# Engineering an antibody Fv against an Hpt domain-containing protein

The target was an Hpt domain-containing protein from *Spartinivicinus*.

Target sequence (residues cited without a prefix): MIESHVDLDAILELKAVMEDEFAMLVETFMRDSSMRIEGMASAIAESDAYRLRELAHSMKGSCFNMGIMPLGNMCLTLEEKGKKGDIRGTETVLADIEQEYKLVEGFLKSTIN

Starting Fv (heavy chain H: and light chain L:, each numbered sequentially): VH: DVQLQESGPGLVKPSQSLSLTCTVTGYSNPSLYFLNWIRQFPGNKLEWMGYILADGDTDYNPSLKSRISITRDTSKNQFFLQLNSVTTEDTATYYCAILNDAVDYWGQGTLVTVSA VL: DIVLTQSPTIMSVSPGEKVTLTCSASSSISTDDLYWYQQKPGSSPKVWIYSTSKLASGVPARFSGSGSGTSYSLTISSMEAEDAASYFCLQDDTDPYTFGGGTKLELK

In silico complex, binder last:
């Protein structure tokens, strides 16, 4: 159920409050998230723990602000691995992020169509 | 609403092990939690003990590394702290916490006294 | 380990006075990774300020945070009775996470 992936009540309340601006918020979130996921893949491939940390931190913040807690916690996991400088196993966490993001993205698109 | 509650014995003898449970409610997928253990000594000093990440990976304060273990049972929404070979200096209030920047969730804390 | 030093340990302030609490770090930390916590007796800590200057939800506008590098501060523009509490800084820039020793803010 989508409720295990997003705070549905928080998102629907945000949609009601923002009205016409909600679509812009969602489109910005999706564009930024896609760019950050690609950047995190590049950072992992280059063994760039600092860049991985920075991108994961930014995406975590965006997720938490929108009530998207599971995806935000996966980003927090990558952020912590980047802080430690140990990027082993981060490919697996990123794959989980990509899978979770596709589910969240599909839901968010449904809220603006 | 996410809520955390610590439980376990309030009194432990020196050289024994301290074992605490954190039960998380109000979230349907606990395997995605990032859970910290933090303790507060009688003089109010706070110490981060360690965490367990959403993927199950752990990291511990180096001061505790040989004595600490953090584990979880995702089927019961529970996280566990074990601290071995305790002394009276391990007397503290123990908290579990989910640290999410602007919004943290902390348990109410449980006092553990280490005394002969 | 990054050591966070808070001084003074206790501060007594009259209602309406401006309060500045300080937190000094032993090495430079990112402004994204510096937090302030408020704790009242009998309660767990509560995040009060995150990312150096951002107020947590429900925190009164009289609070502000600032700083960079190794020097950080929490300011209350006008002390109120409900602000009497202990305040701790925390960094999560470098493991292990470390807290400052705290400043107990008392109403005079």
């Amino acid at each position: 159920m989508i409720e295990s992936h997003v705070d549905l009540d928080a998102i629907l309340e945000l949609k009601a409050v923002m009205e016409d601006e909600f679509a812009m918020l969602v489109e910005t979130f999706m564009r930024d998230s896609s760019m950050r996921i690609e950047g995190m893949a590049s950072a992992i491939a280059e063994s760039d723990a600092y860049r991985l940390r920075e991108l994961a931190h930014s995406m975590k913040g965006s997720c938490f602000n929108m009530g998207i807690m599971p995806l935000g916690n996966m980003c927090l996991t990558l952020e912590e691995k980047g802080k430690k400088g140990d990027i082993r196993g981060t490919e697996t966490v990123l794959a989980d992020i990509e899978q979770e993001y596709k589910l969240v993205e599909g839901f968010l698109k449904s809220t603006i169509n | 609403d996410v809520q955390l509650q610590e439980s376990g014995p309030g009194l432990v003898k020196p050289s024994q092990s301290l074992s605490l449970t954190c039960t998380v409610t109000g979230y349907s997928n606990p395997s995605l939690y990032f859970l910290n253990w933090i303790r507060q000594f009688p003089g109010n000093k706070l110490e981060w003990m360690g965490y367990i990440l959403a993927d199950g990976d752990t990291d511990y304060n180096p001061s505790l590394k040989s004595r600490i273990s953090i584990t979880r049972d995702t089927s019961k929404n529970q996280f566990f702290l074990q601290l071995n070979s305790v002394t009276t200096e391990d007397t503290a209030t123990y908290y579990c916490a989910i640290l999410n920047d602007a919004v943290d969730y902390w348990g109410q804390g449980t006092l553990v006294t280490v005394s002969a | 380990d990054i050591v966070l030093t808070q001084s003074p340990t206790i501060m007594s302030v009259s209602p309406g006075e401006k309060v500045t609490l300080t937190c000094s770090a032993s090495s430079s930390i990112s402004t994204d990774d510096l937090y302030w916590y408020q704790q009242k007796p009998g309660s767990s800590p509560k995040v009060w300020i995150y990312s150096t200057s951002k107020l947590a939800s429900g925190v009164p506008a009289r609070f502000s945070g600032s700083g960079s590098g190794t020097s950080y501060s929490l300011t209350i523009s006008s002390m109120e009775a409900e602000d009497a509490a202990s305040y701790f800084c925390l960094q999560d820039d470098t493991d292990p996470y470390t807290f400052g020793g705290g400043t107990k803010l008392e109403l005079k």

Every structure described here, and every gain, loss or lack of change in binding, was computed rather than measured.

## Design 1: H:D59P

The mutation H:D59P in CDR-H2 lowered predicted affinity. Proline lay against the target's Lys84, as aspartate had, but L:Asp32 lost its contact with His57. Removing a negative charge near a lysine or stiffening the backbone may have been responsible. The starting Fv remained the parent sequence.

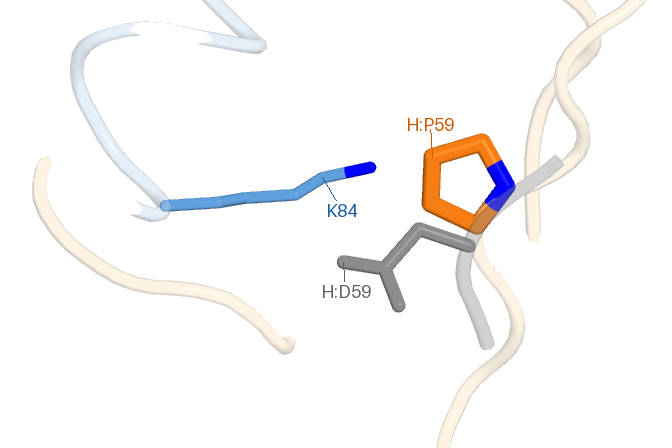
H:D59P beside Lys84, with the old side chain in gray, the new one in orange and the target in blue. These views use one predicted model apiece and draw its polar contacts as dashes; the text goes by what most predictions agree on, which may be fewer bonds.

## Design 2: H:Y27T

With H:Y27T in CDR-H1, predicted affinity was essentially unchanged. The tyrosine had rested on Met69, whereas threonine found no lasting partner. Contacts of H:Leu32 with Met74 and H:Asp59 with Lys84 also disappeared, perhaps offset by a new hydrogen bond from H:Asn29 to the backbone of Ser4. The mutation was not kept.

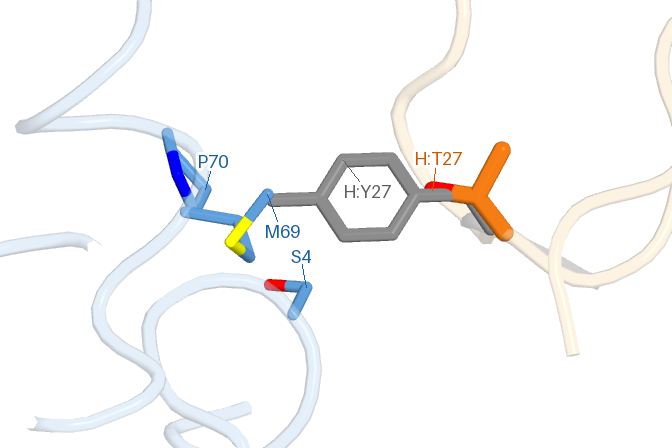
H:Y27T with target residues Ser4, Met69 and Pro70.

## Design 3: H:L53V and L:D95G

Combining H:L53V in CDR-H2 with L:D95G in CDR-L3 gave a poorer predicted binder. H:Leu53 had spanned Thr77 and Glu80, but the shorter valine reached only Thr77. Glycine removed the negative charge that L:Asp95 had held near Glu80 and made no stable contact itself. Lost packing or a looser loop may have outweighed any relief from repulsion, although the two effects could not be separated. Both mutations were dropped.

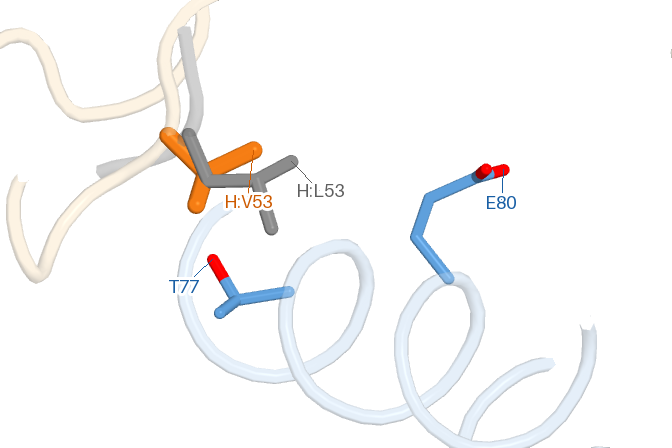
H:L53V with target residues Thr77 and Glu80.

## Design 4: L:D93S

The CDR-L3 mutation L:D93S was neutral for predicted binding. Aspartate had held Arg53 through a salt bridge and a backbone hydrogen bond, while serine only grazed Arg53 and Lys83. Other changes may have compensated: H:Asp55 met Val93, and L:Asp32 hydrogen-bonded to His57 and no longer lay near the like charge of Glu54. The parent sequence was retained.

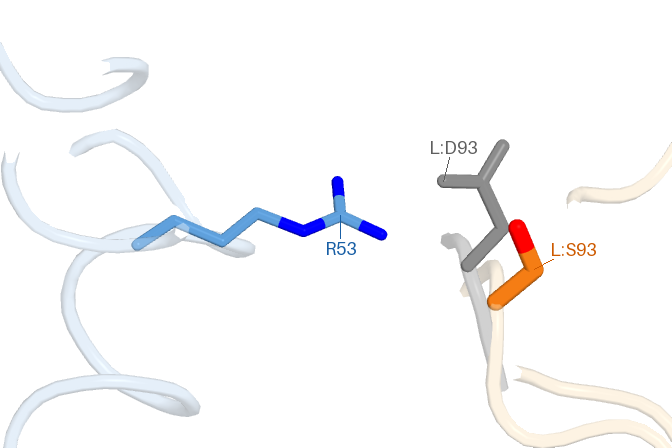
L:D93S with target residue Arg53.

## Design 5: L:D93E and L:D95R

Together, L:D93E and L:D95R left predicted affinity about the same. Glutamate preserved the salt bridge to Arg53 but not the backbone hydrogen bond. L:Arg95 replaced the repulsion at Glu80 with a salt bridge, hydrogen-bonded to that residue's backbone and leaned on Lys84. These attractive contacts brought no net benefit, possibly because charged groups must give up water to pair. Neither mutation was carried forward.

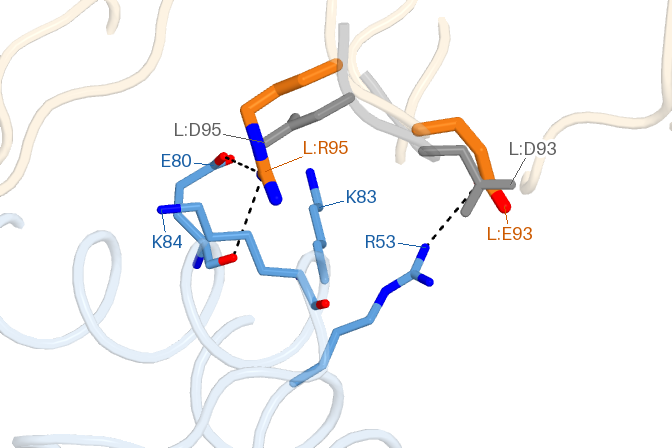
L:D93E and L:D95R with target residues Arg53, Glu80, Lys83 and Lys84.

## Design 6: L:D93W

L:D93W produced neither a predicted gain nor a loss, and was set aside. Tryptophan kept the backbone hydrogen bond to Arg53 and packed against it in place of the salt bridge, while L:Asp33 lost its salt bridge to Lys83. Small, acidic and aromatic replacements had now all been tolerated, suggesting that this position demanded no particular side chain.

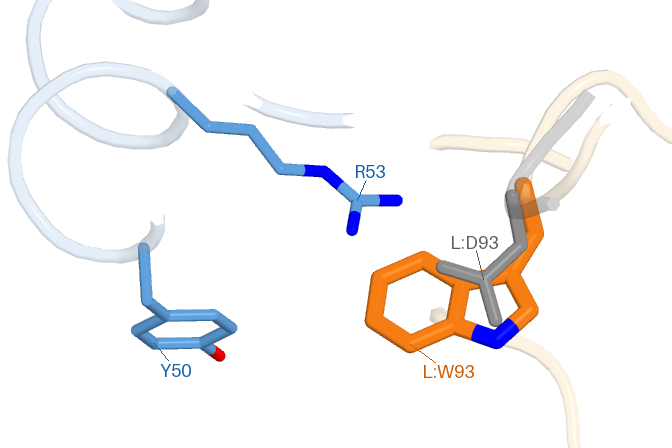
L:D93W with target residues Tyr50 and Arg53.

## Design 7: H:L32K and H:F34V

The CDR-H1 pair H:L32K and H:F34V gave a large predicted gain. Lysine lay against Pro70 and Met74 as leucine had, a role its long hydrocarbon stem can fill. Valine kept phenylalanine's contact with Leu76 but not with Glu80, and the backbone hydrogen bond to Asn73 passed from position H:32 to H:34.

Nearby, H:Tyr33 settled on Met69, H:Ala54 formed a backbone hydrogen bond to Thr77, and H:Asp55 reached Val93. H:Tyr27 left Met69, H:Asp101 lost its salt bridge to Lys60, and L:Asp32 was no longer close to Glu54. The smaller valine may have let the loop seat better, but neither mutation was tested alone. This design became the parent sequence.

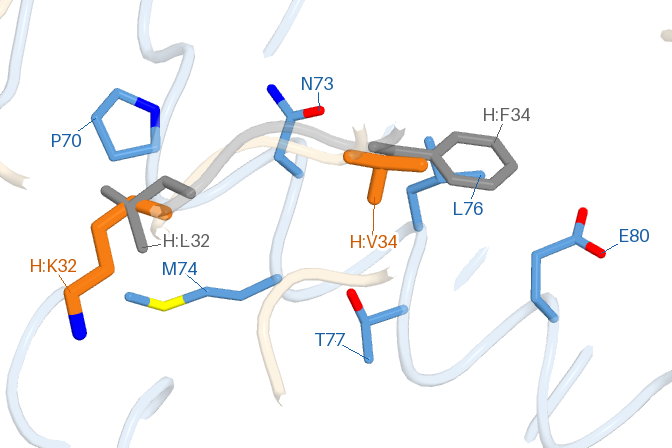
H:L32K and H:F34V with target residues Pro70, Asn73, Met74, Leu76, Thr77 and Glu80.

## Design 8: H:S28R and L:Y50K

Predicted affinity was much lower with H:S28R in CDR-H1 and L:Y50K in the framework. Arginine made fuller contact with Ser4 than serine had, while lysine lost tyrosine's glancing contact with Asn65. L:Asp33 gained a salt bridge to Arg53, but H:Asp57 approached the like charge of Asp86. H:Val34 and H:Asn100 both lost hydrogen bonds to Asn73, and H:Asn100 also left Met69. Disruption around Asn73 was a plausible cause, though it could not be assigned to either mutation. Both were discarded.

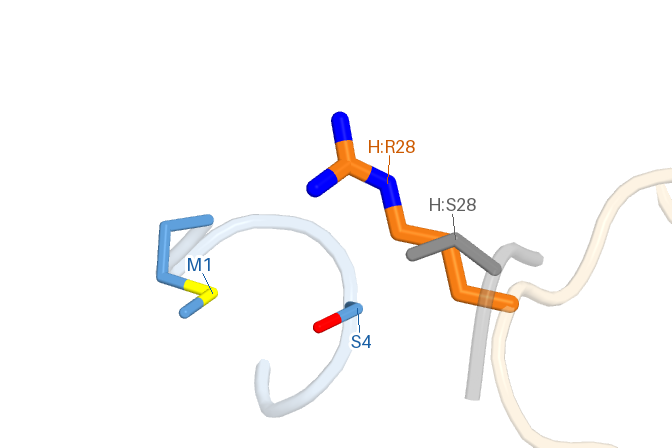
H:S28R with target residues Met1 and Ser4.

## Design 9: H:Y51R and L:D33Q

H:Y51R in CDR-H2 with L:D33Q in CDR-L1 made no appreciable difference to predicted affinity. Arginine still lay against Glu80, exchanging tyrosine's hydrogen bond for a salt bridge. Glutamine removed a negative charge near Glu79 and hydrogen-bonded to both Glu79 and Arg53. H:Asp59 also paired with Lys84, while H:Asn100 lost contact with Met69. As in design 5, better charge matching did not improve the prediction, and the parent sequence stood.

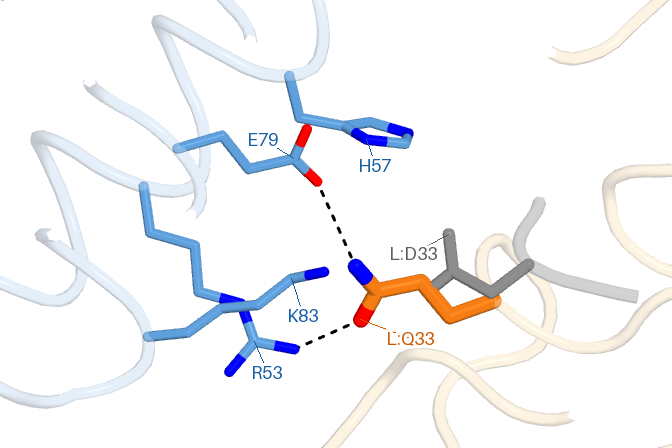
L:D33Q with target residues Arg53, His57, Glu79 and Lys83.

## Design 10: H:A54I

The single CDR-H2 mutation H:A54I yielded a better predicted binder. Alanine had offered only a backbone hydrogen bond to Thr77. Isoleucine kept that bond and added side-chain packing against Asn73, Met74 and Thr77. The larger hydrophobic group probably covered helix surface that a methyl group could not reach. H:A54I joined the parent sequence.

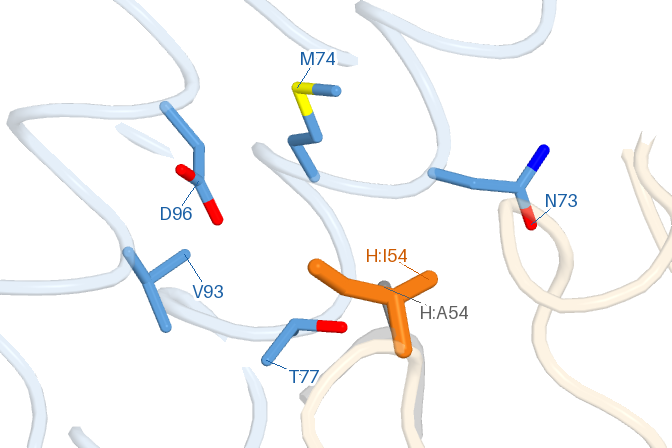
H:A54I with target residues Asn73, Met74, Thr77, Val93 and Asp96.

## Design 11: H:V34W

A large predicted loss followed H:V34W in CDR-H1. Valine had touched Leu76 and made a backbone hydrogen bond to Asn73, but tryptophan held no consistent contact and the Fv shifted on the target. H:Tyr33 came away from Asn73, and H:Ile54 lost its packing and hydrogen bond at Thr77. The indole ring was probably too bulky for this arrangement, so valine stayed.

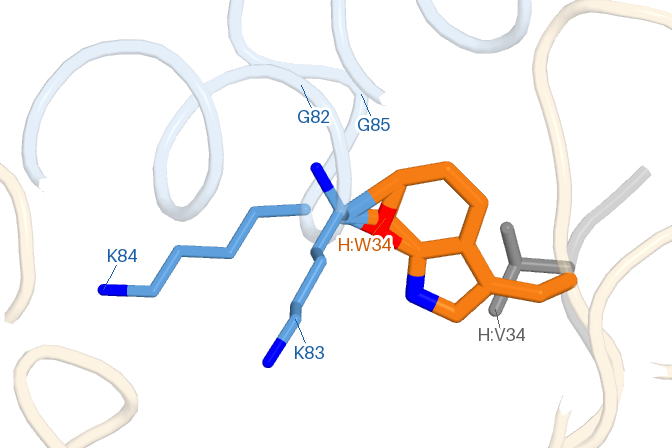
H:V34W, with the old binder laid onto the new pose, near target residues Gly82, Lys83, Lys84 and Gly85.

## Design 12: L:D32Y and L:D33N

The adjacent CDR-L1 mutations L:D32Y and L:D33N made a far poorer predicted binder and were rejected. In the parent sequence, L:Asp32 had touched and hydrogen-bonded to His57, and L:Asp33 had sat near Glu79. The variant could not be placed reliably on the target, so no new contacts could explain the result. The tolerance of glutamine at L:33 in design 9 pointed tentatively to the tyrosine.

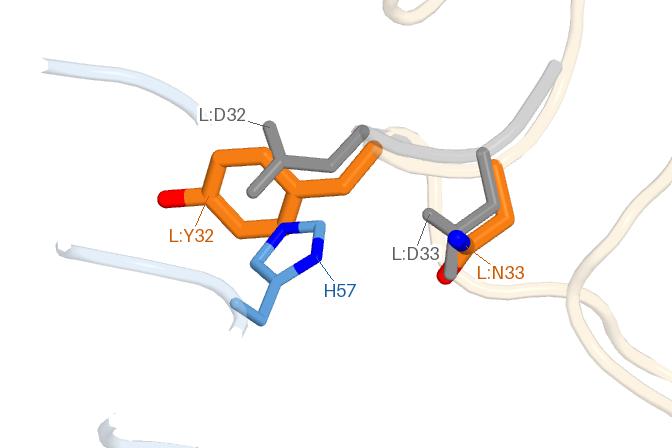
L:D32Y and L:D33N, with the variant laid onto the earlier design's pose, beside target residue His57.

## Design 13: H:N100I

Predicted affinity fell with H:N100I in CDR-H3. Isoleucine maintained asparagine's packing against Phe64 and Met69 but could not supply its hydrogen bond to Asn73. Contacts of H:Tyr33 with Asn73 and H:Asp101 with Phe64 also lapsed. Even beside hydrophobic residues, the polar amide appeared more useful than added hydrocarbon, and asparagine was retained.

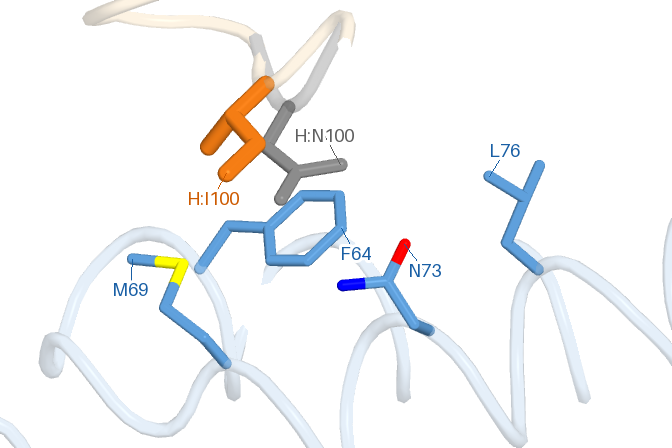
H:N100I with target residues Phe64, Met69, Asn73 and Leu76.

## Design 14: H:Y33Q

H:Y33Q in CDR-H1 sharply lowered predicted affinity. Tyrosine had lain across Met69, Pro70 and Asn73, whereas glutamine had no persistent partner. The binding pose moved, H:Val34 lost its backbone hydrogen bond to Asn73, and H:Ile54 lost both its contact with Asn73 and its bond to Thr77. The broad ring seemed to anchor its neighbors as well as itself. The mutation was dropped.

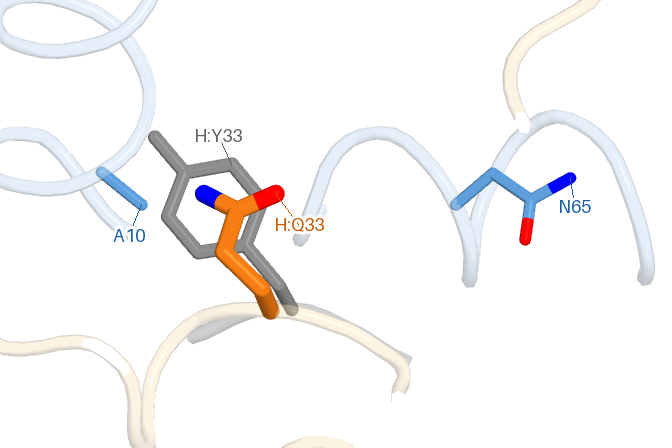
H:Y33Q, with the old binder laid onto the new pose, near target residues Ala10 and Asn65.

## Design 15: H:Y27L

With H:Y27L in CDR-H1, predicted affinity was higher, and the mutation was kept. Neither the parent's tyrosine nor the new leucine engaged the target steadily, so the contacts did not explain the gain. An indirect effect on loop shape was possible. Simply removing the ring had not helped in design 2, although that threonine was tested in an earlier parent sequence.

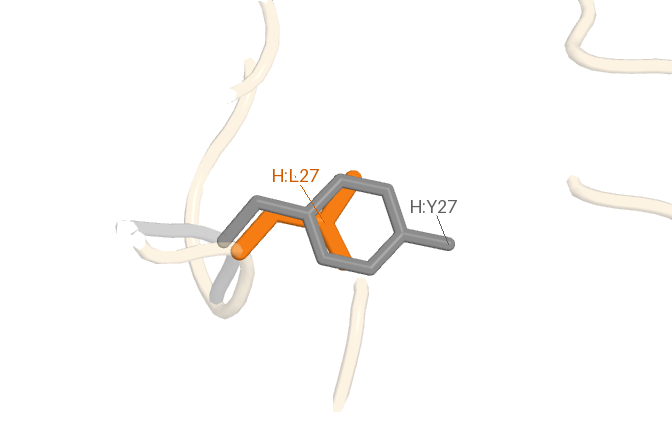
H:Y27L, with no target residue close enough to be drawn.

## The final design and what the predictions favored

Design 15 was the best overall. It carried H:Y27L, H:L32K, H:F34V and H:A54I, had a confidently modelled interface, and was a far better predicted binder than the starting Fv.

Final sequence: VH: DVQLQESGPGLVKPSQSLSLTCTVTGLSNPSKYVLNWIRQFPGNKLEWMGYILIDGDTDYNPSLKSRISITRDTSKNQFFLQLNSVTTEDTATYYCAILNDAVDYWGQGTLVTVSA VL: DIVLTQSPTIMSVSPGEKVTLTCSASSSISTDDLYWYQQKPGSSPKVWIYSTSKLASGVPARFSGSGSGTSYSLTISSMEAEDAASYFCLQDDTDPYTFGGGTKLELK

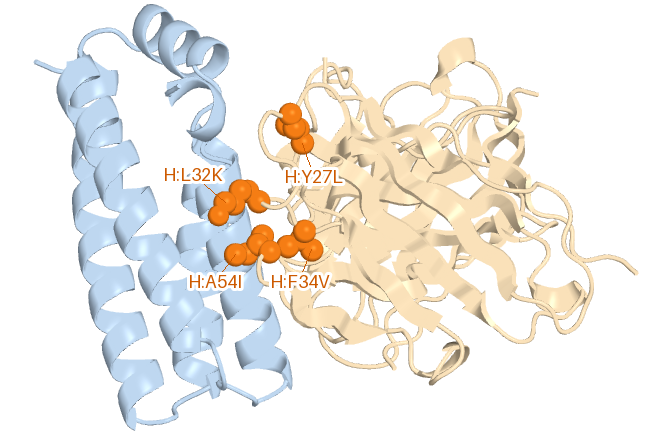
The final complex, with the target in pale blue, the binder in pale orange and the side chains that differ from the start as orange spheres.

The predictions favored a close heavy-chain fit along the target surface from Met69 to Glu80, centered on Asn73. The preferred side chains were an aromatic ring at H:33, a compact valine at H:34 (introduced with lysine at H:32), a branched hydrophobic group at H:54 and a hydrogen-bonding amide at H:100. Leucine was favored at H:27, away from direct contact, and less certainly at H:53.

Around this core, H:Tyr51 and L:Tyr97 hydrogen-bonded to Glu80, H:Asp55 paired with Lys81, H:Asp57 paired with Lys81 and Lys84, and L:Asp32 engaged His57. Position L:93 accepted varied chemistry, and designs that added salt bridges to Glu80 brought no predicted gain. The predictions argued against great bulk at H:34, proline at H:59, the combination of L:D32Y and L:D33N, and changes that cost the packing and hydrogen bonds around Asn73.